The nanobody in this review was modelled against the strands of a bacterial helix-turn-helix transcriptional regulator. It covered an exposed strand edge near the target's N-terminus, the start of the following helix, and a neighbouring hairpin.

Target sequence: MNKNENQKVEYFVISKVAQMTNLHPQTLRYYERMGILKPSRSLGNIRLYSKQDVERVRQIKALTQDMGVNLAGVEIILRLTEQIEDIQNRWEKEREKLRNRIKDLETRISKGGAILL

Starting nanobody: QVQLQESGGGLVQAGGSLRLSCTTSGRTSGIRTMSWFRQAPGEEREFVGAIRLKSGSTDYADSVKGRFTISRDNAKNTFYLQMNSLKTEDTAVYYCAAIEPLDPLGERIIFYWGQGTQVTVSS

Predicted starting complex, target first:
Amino acid sequence: MNKNENQKVEYFVISKVAQMTNLHPQTLRYYERMGILKPSRSLGNIRLYSKQDVERVRQIKALTQDMGVNLAGVEIILRLTEQIEDIQNRWEKEREKLRNRIKDLETRISKGGAILL
Amino acid sequence: QVQLQESGGGLVQAGGSLRLSCTTSGRTSGIRTMSWFRQAPGEEREFVGAIRLKSGSTDYADSVKGRFTISRDNAKNTFYLQMNSLKTEDTAVYYCAAIEPLDPLGERIIFYWGQGTQVTVSS
């Protein structure tokens, strides 16, 4: 079975995102202009927001409205959050590799086999 | 759900031409637009062009306007991207996409992506 077969992706237009996040469309355009939001462009340069983009909008709103962070601070916080997530993902992949290696070595030990690496 | 398969990619010298095909099958009743995108290594997918199924009107990215043409063969359920005057910067994986609005206002939109076909333009 081919895992890349006809991938299905949902997008939202700016008016729907504004409704979903209880923001004005002008606020969303401002976030994009400031560089903290980058929606996809398609079909005559129409802004298309993925689910991940909508979640990013919610994060920006929480940081600005709930915590009083200015947009320069929001950019830094979101960048650091992405860096932390990247580090965590790399650690999880390394943990999985090590877990598999330990399982392989345990199998060899229980069968009396030589451990080569 | 709609099924998409691209074909026709390959290696071509700069200045040459290539025609890509996108064959559709399965459920197509909700599809309103067929589109081509491309993705170069390390870059995000870039809009190339689209054809609206009801009107037949086409739209193209500025970078390919005048060189690329989208056409349709209804009898074969196939859409084409004719690429002329190819440049090395046209090198990318080309994707066919079917676009289906989920609501009457078009506020929620589903893209169905093909698997892609490689186009390489050598100098």

Residues are numbered sequentially along each chain, not by an antibody scheme. At the start, the binder's CDR3 and the framework just after it paired with the target backbone: binder Glu107, Ile109, Phe111 and Trp113 hydrogen-bonded to target Val13, Tyr11, Val9 and Gln7, respectively. Binder Phe37 and Phe47 rested on the target hairpin at Ser42 and Leu43.

Structures and outcomes were computed rather than measured, each mutation being judged by how a structure prediction model scored the interface. Every candidate was made from, and compared with, the working design, the best one up to that point.

## Candidate 1: I109W+Y112G

Both mutations lay in CDR3, where Ile109 paired with the backbone of target Tyr11 and Tyr112 leaned on target Lys8. Predicted binding was sharply reduced, and the starting design was retained. The variant could not be placed reliably on the target. Tryptophan may have been too bulky, or glycine may have loosened the strand, but the two effects were not separated.

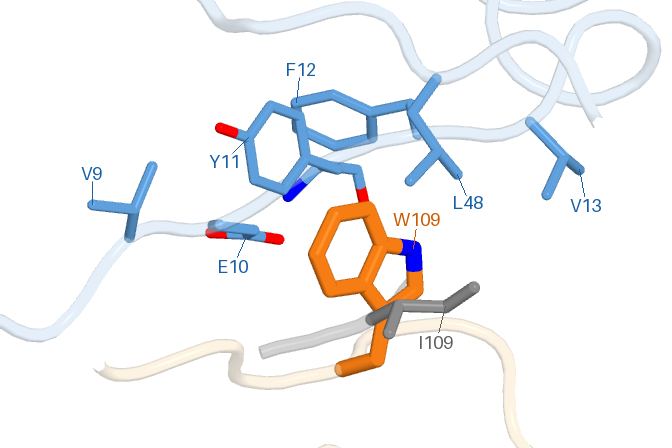
I109W laid onto the earlier pose near target Tyr11, Val13 and Leu48, with the old side chain gray, the new one orange and target residues blue. Only one of the repeated predictions is pictured each time, with dashes for its possible hydrogen bonds; the description keeps to bonds found in a majority of the models.

## Candidate 2: I110L+F111I

In CDR3, Ile110 lay against target Lys8 and Glu10, while Phe111 paired with target Val9 and touched Tyr11 and Leu48. The candidate was superior by the score and became the working design.

Leu110 kept the same partners, and Ile111 gave up only Leu48. Elsewhere, binder Arg52 and Asp59 replaced Ile99 against target Leu43, and binder Leu102 reached target Glu10. A small resettling of the interface may explain the gain, which cannot be assigned to either mutation.

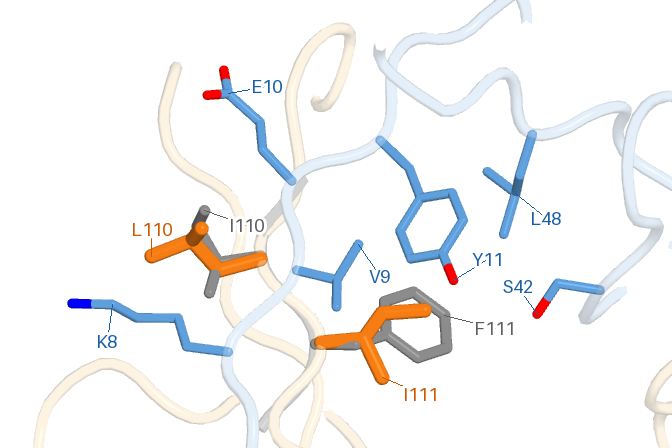
I110L and F111I with target Lys8, Val9, Glu10, Tyr11 and Leu48.

## Candidate 3: R52F+I111W

Arg52 in CDR2 touched target Leu43, and Ile111 in CDR3 paired with target Val9 while resting on Tyr11. This candidate underperformed badly in silico and was dropped. No dependable binding mode emerged. Since position 111 had accommodated both phenylalanine and isoleucine, tryptophan may have exceeded the available room, although R52F could also have been responsible.

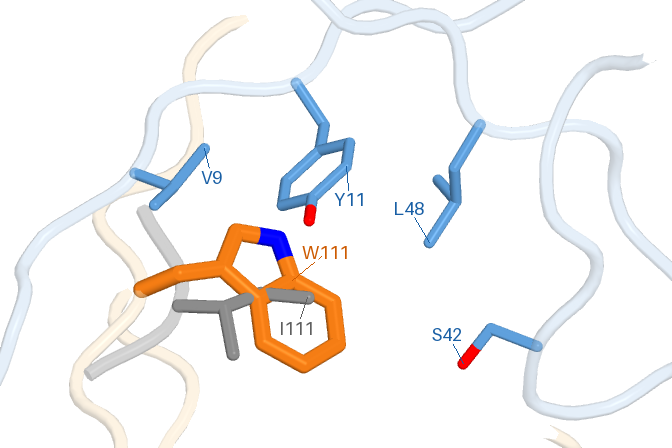
I111W laid onto the earlier pose, with target Val9, Tyr11, Ser42 and Leu48.

## Candidate 4: I109S+L110R

In the working design, binder Ile109 touched target Tyr11 and Leu48 besides making its backbone bond, and Leu110 lay across target Lys8 and Glu10. The variant was far inferior by the score and was discarded. Its position on the target was uncertain. Two adjacent polar replacements probably removed useful hydrophobic cover, and arginine would also have brought a positive charge close to target Lys8.

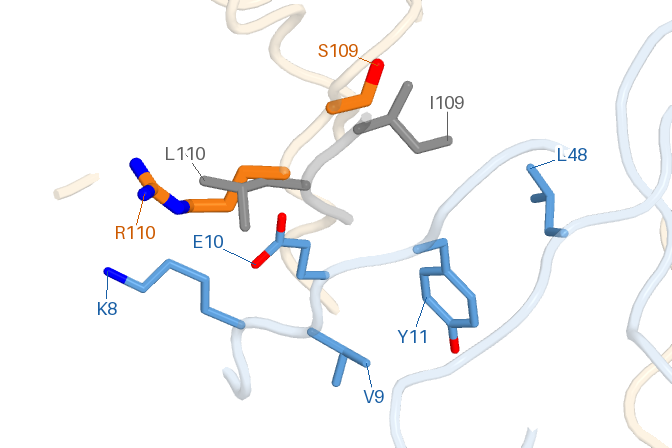
I109S and L110R laid onto the earlier pose, with target Lys8, Glu10, Tyr11 and Leu48.

## Candidate 5: A50I+I109H

Ala50 in CDR2 only grazed target Leu43, whereas Ile109 in CDR3 sat against target Tyr11 and Leu48. Predicted binding was greatly reduced, so neither mutation was kept. No convincing complex was obtained from which to read contacts. Isoleucine might have crowded the hairpin, or the polar histidine ring might have suited its hydrophobic neighbours poorly.

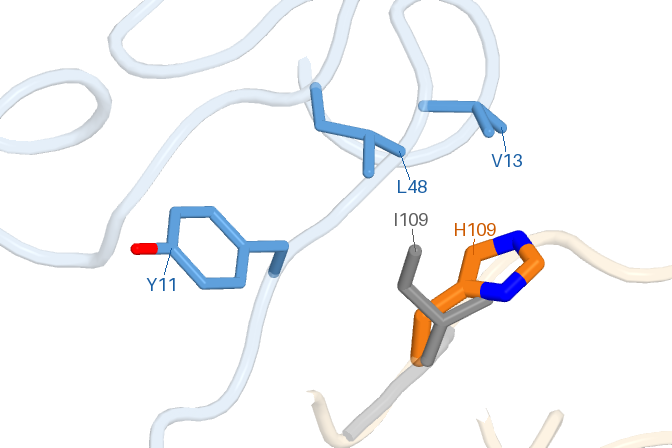
I109H with target Tyr11, Val13 and Leu48.

## Candidate 6: E107Q

Glu107 in CDR3 lay against target Val13, paired with its backbone, and hydrogen-bonded to target Ser15. Its neutral counterpart, glutamine, outperformed it in silico and was carried forward.

Gln107 preserved those interactions and added contact with target Lys16. The hairpin contacts also shifted: binder Phe37 replaced Arg52 and Asp59 on target Leu43, and binder Arg45 approached the like-charged target Arg41. These mixed changes offered no clear explanation, since removing an acid near a lysine would not ordinarily help.

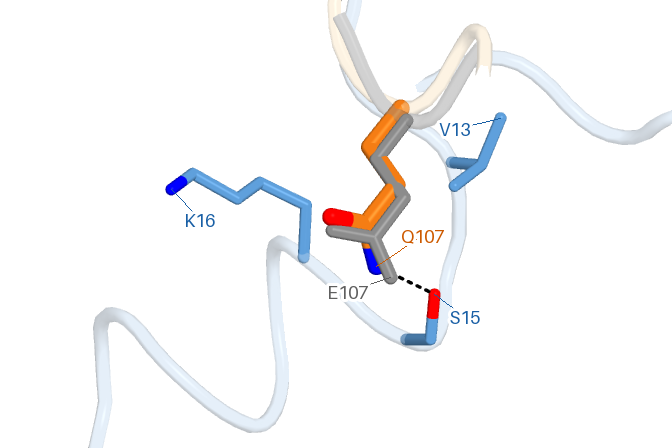
E107Q with target Val13, Ser15 and Lys16.

## Candidate 7: R108Y

Arg108 in CDR3 formed a salt bridge with target Glu10 and stretched along target Phe12 and Lys16. Tyrosine proved far inferior by the score, and arginine stayed.

Tyr108 hydrogen-bonded to Glu10 and still touched Phe12, but the salt bridge and the Lys16 contact disappeared. Binder Leu102 also came away from Glu10. The rigid ring may have fitted poorly here and disturbed the surrounding loop.

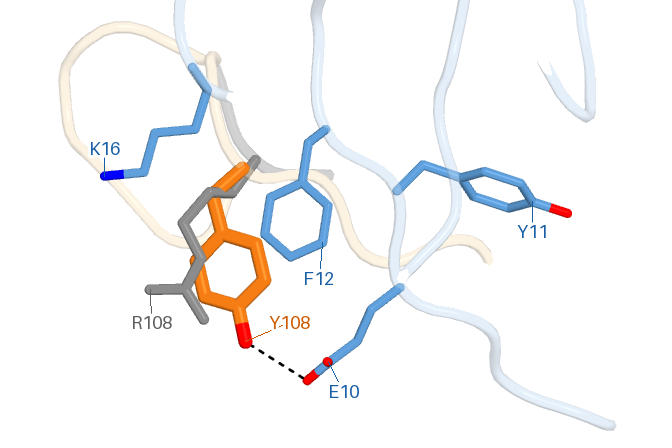
R108Y with target Glu10, Phe12 and Lys16.

## Candidate 8: G106N

Gly106 in CDR3 made only glancing contact with target Val13. Asparagine reduced predicted binding and was not adopted. It engaged Val13 no more closely, while at the hairpin binder Ala50 met target Leu43, and binder Phe37 and Phe47 left Leu43 and Gly44, respectively. The local contacts did not explain the loss.

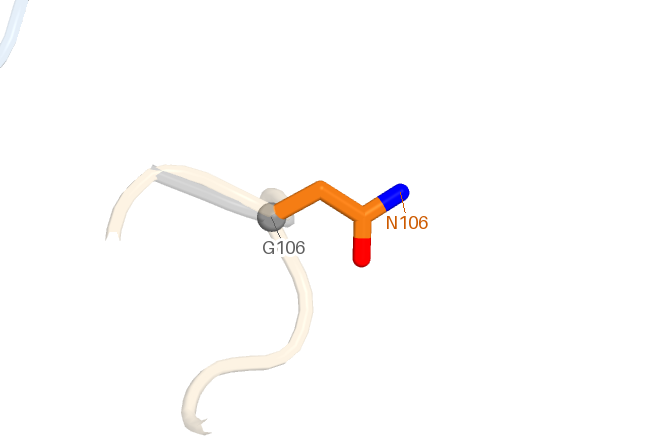
G106N, with no target residue near enough to be drawn.

## Candidate 9: A50G+I109L

Ala50 in CDR2 had no consistent target contact at this stage, and Ile109 in CDR3 paired with target Tyr11 and touched Leu48. Predicted binding improved, and both mutations entered the working design.

Leu109 kept the backbone bond but not the Leu48 contact. Gly50 skimmed target Leu43, binder Thr33 and Arg52 closed onto that leucine as Phe37 left it, and binder Arg45 moved away from target Arg41. Removing a methyl group may have let the hairpin seat more comfortably, but neither mutation was tested alone.

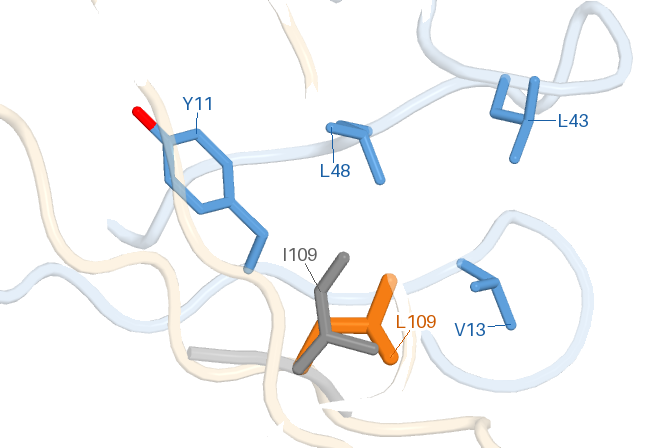
I109L with target Tyr11, Val13, Leu43 and Leu48.

## Candidate 10: R52V+D59I

In CDR2, Arg52 rested on target Leu43, and Asp59 brushed target Leu43 and Gly44. The pair underperformed by a wide margin in silico and was set aside.

Ile59 gained contact with Leu43, but the short Val52 had no lasting partner. A new hydrophobic contact was therefore not enough. The cost may have come from losing the reach of arginine or the polarity of aspartate beside the hairpin turn.

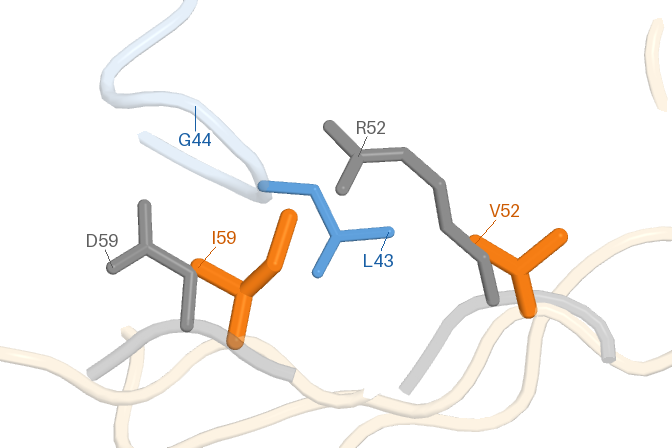
R52V and D59I with target Leu43 and Gly44.

## Candidate 11: Q107E

This mutation restored the original glutamate where binder Gln107 contacted target Val13, Ser15 and Lys16. Predicted binding was essentially unchanged, and the working design kept glutamine. Glu107 made all the same contacts, suggesting that the advantage of glutamine in candidate 6 depended on the surrounding sequence.

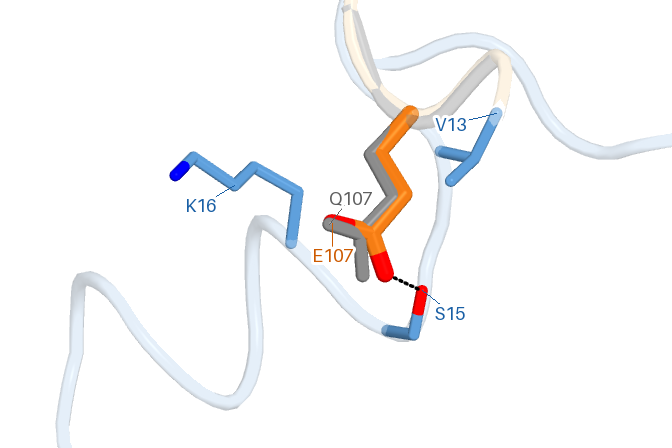
Q107E with target Val13, Ser15 and Lys16.

## Candidate 12: E100Q+Q107E

These mutations moved a negative charge within CDR3. Glu100 had no persistent target contact, while Gln107 engaged target Val13, Ser15 and Lys16. The candidate was about level by the score and was not taken forward. Gln100 remained uninvolved and Glu107 reproduced the existing contacts, so the placement of this charge appeared to matter little.

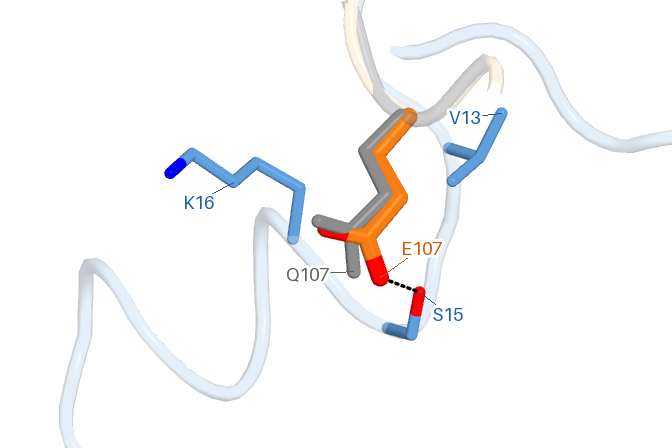
The Q107E mutation of this pair, beside target Val13, Ser15 and Lys16.

## Candidate 13: G106W+L109G

In CDR3, Gly106 lightly touched target Val13, and Leu109 paired with the backbone of target Tyr11. The result was inferior by the score, leaving the working design in place.

Both contacts survived, and binder Ile99 reached Tyr11. However, binder Leu102, Arg108 and Leu110 lost contact with target Glu10, Lys16 and Val9, respectively. A flexible glycine within the paired strand may have loosened its neighbours, though the tryptophan could have contributed.

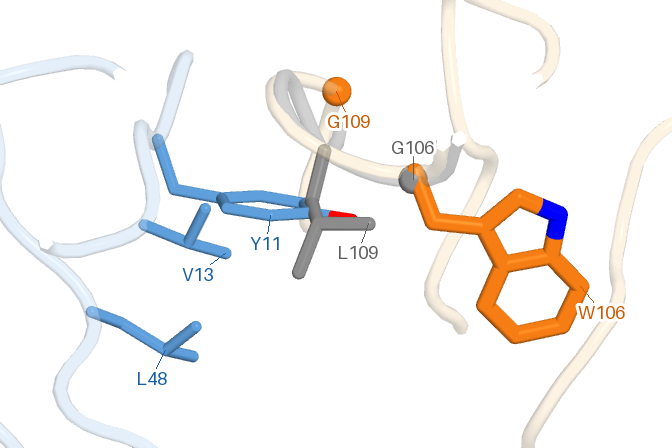
G106W and L109G with target Tyr11, Val13 and Leu48.

## Candidate 14: R108T

Threonine replaced binder Arg108, which bridged to target Glu10 and lay against target Phe12 and Lys16. The two versions performed comparably in silico, and arginine was retained.

Thr108 touched only Phe12, so the salt bridge appeared dispensable. This suggested that the penalty for tyrosine in candidate 7 arose from its size or shape more than from lost charge. Threonine is small and generally suits strands.

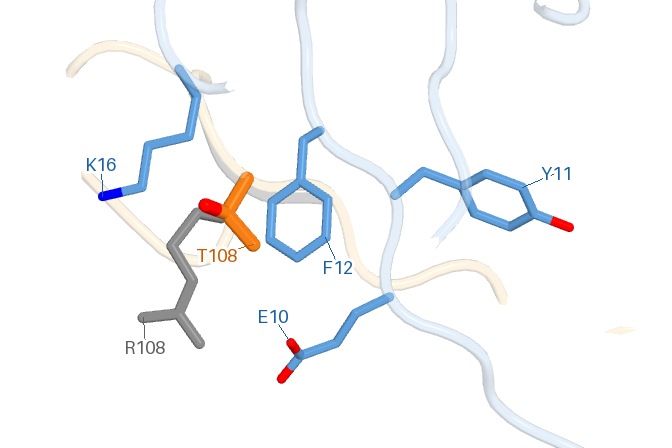
R108T with target Glu10, Phe12 and Lys16.

## Candidate 15: L109S

Binder Leu109, the backbone partner of target Tyr11, was changed on its own. Predicted binding was strongly reduced, and leucine stayed.

Ser109 still made the backbone bond, but binder Gln107 lost its hydrogen bond to target Ser15, and binder Leu110 lifted off target Lys8 and Val9. An aliphatic side chain at 109 probably helped seat the whole segment, consistent with the losses in candidates carrying tryptophan, histidine or glycine there. The contacts did not establish why serine cost more than the glycine-containing pair.

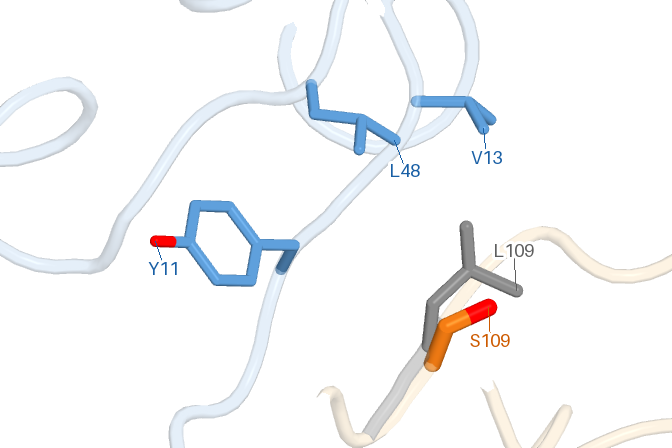
L109S with target Tyr11, Val13 and Leu48.

## Candidate 16: T33S+I111F

Thr33 in CDR1 pressed on target Leu43, and Ile111 in CDR3 paired with target Val9 and touched Tyr11. This candidate outperformed the working design in silico and replaced it.

The restored Phe111 reached target Leu48 as well as Tyr11, while Ser33 only skimmed Leu43. Binder Leu4, Leu110 and Trp113 lost contacts with target Asn6, Val9 and Tyr11, respectively. A ring spanning Tyr11 and Leu48 was a plausible benefit, but it was not isolated from T33S, and candidate 2 had improved while removing that ring.

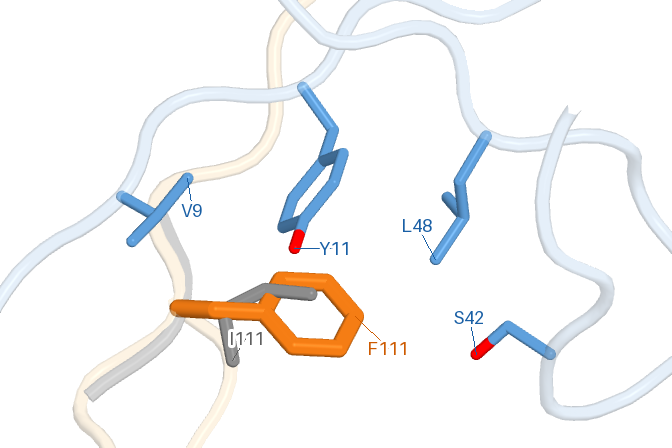
I111F with target Val9, Tyr11, Ser42 and Leu48.

## Candidate 17: G106R+Y112W

In CDR3, Gly106 sat at the fringe of target Val13, and Tyr112 lay along target Lys8. Predicted binding was about the same, and neither mutation was adopted.

Arg106 remained peripheral and Trp112 kept the Lys8 contact, while binder Leu110 and Trp113 regained target Val9 and Tyr11. Either aromatic ring seemed able to cover the lysine's hydrocarbon chain, and glycine was apparently not essential at 106.

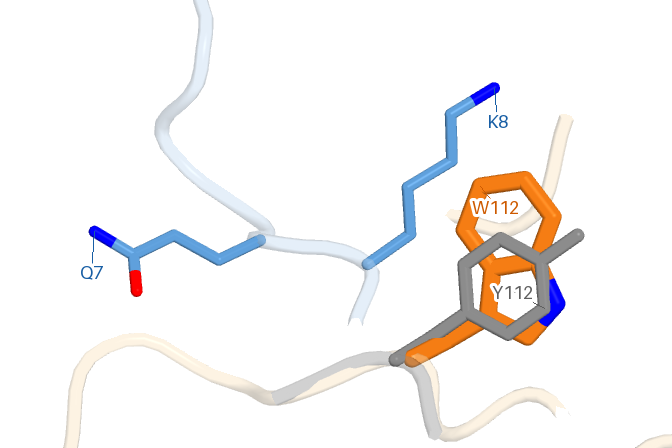
Y112W with target Gln7 and Lys8.

## Candidate 18: R52W+Q107D

Arg52 in CDR2 touched target Leu43, and Gln107 in CDR3 contacted target Val13, Ser15 and Lys16. By the score the candidate was roughly equivalent, so the working design stood. Both replacements preserved those contacts. Tryptophan probably offered Leu43 a surface much like the long stem of arginine, and aspartate could still hydrogen-bond to Ser15.

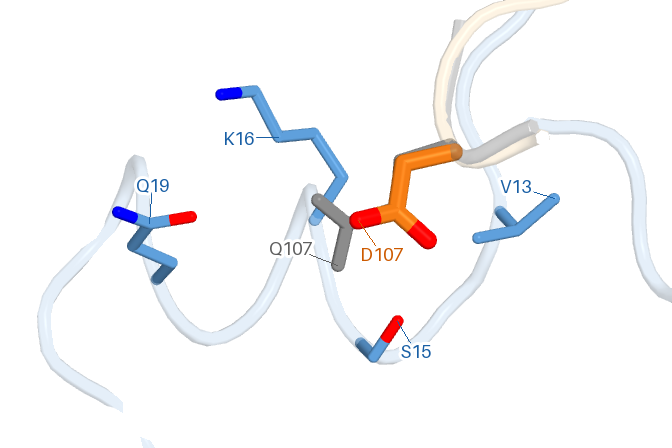
Q107D with target Val13, Ser15, Lys16 and Gln19.

## The resulting design

Candidate 16 was the best overall, far superior to the start by the score and with a confidently predicted interface. It carried T33S+A50G+E107Q+I109L+I110L, position 111 having returned to phenylalanine.

Final nanobody: QVQLQESGGGLVQAGGSLRLSCTTSGRTSGIRSMSWFRQAPGEEREFVGGIRLKSGSTDYADSVKGRFTISRDNAKNTFYLQMNSLKTEDTAVYYCAAIEPLDPLGQRLLFYWGQGTQVTVSS

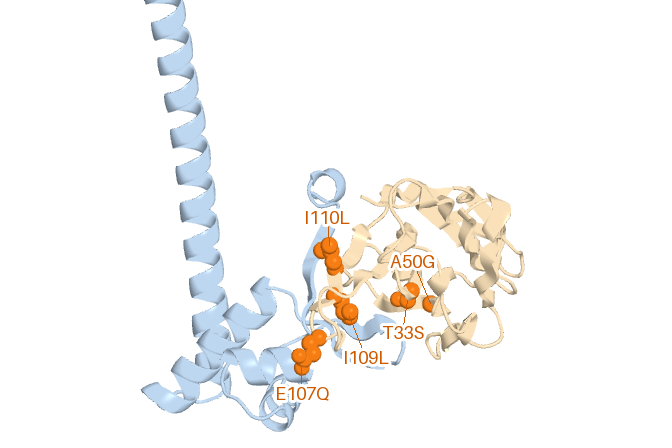
The whole final complex, with the target pale blue, the binder pale orange and side chains that differ from the start as orange spheres.

## What the predictions favored

The interface was carried by backbone pairing of binder positions 107, 109, 111 and 113 with target Val13, Tyr11, Val9 and Gln7. Along this stretch, the predictions favored leucine or isoleucine at 109 and 110, phenylalanine or isoleucine at 111, and an aromatic ring at 112 over target Lys8. Binder Trp113 was never varied. Position 107 accepted neutral or acidic side chains that hydrogen-bonded to target Ser15, and 108 accepted arginine or threonine against target Phe12.

The second contact area was the target hairpin at Ser42 and Leu43, covered by the unvaried binder Phe37 and Phe47 and by position 52, where arginine or tryptophan had sufficient reach. Small residues at binder positions 33 and 50 accompanied gains, though only in paired mutations.

The clearest changes to avoid were serine at 109, tyrosine at 108 and, less severely, asparagine at 106, each of which reduced predicted binding alone. Evidence from pairs also cautioned against tryptophan, histidine or glycine at 109, arginine at 110, tryptophan at 111, glycine at 112, and R52V+D59I. Overall, the predictions favored preserving the paired strand and keeping moderately sized hydrophobic side chains at its centre.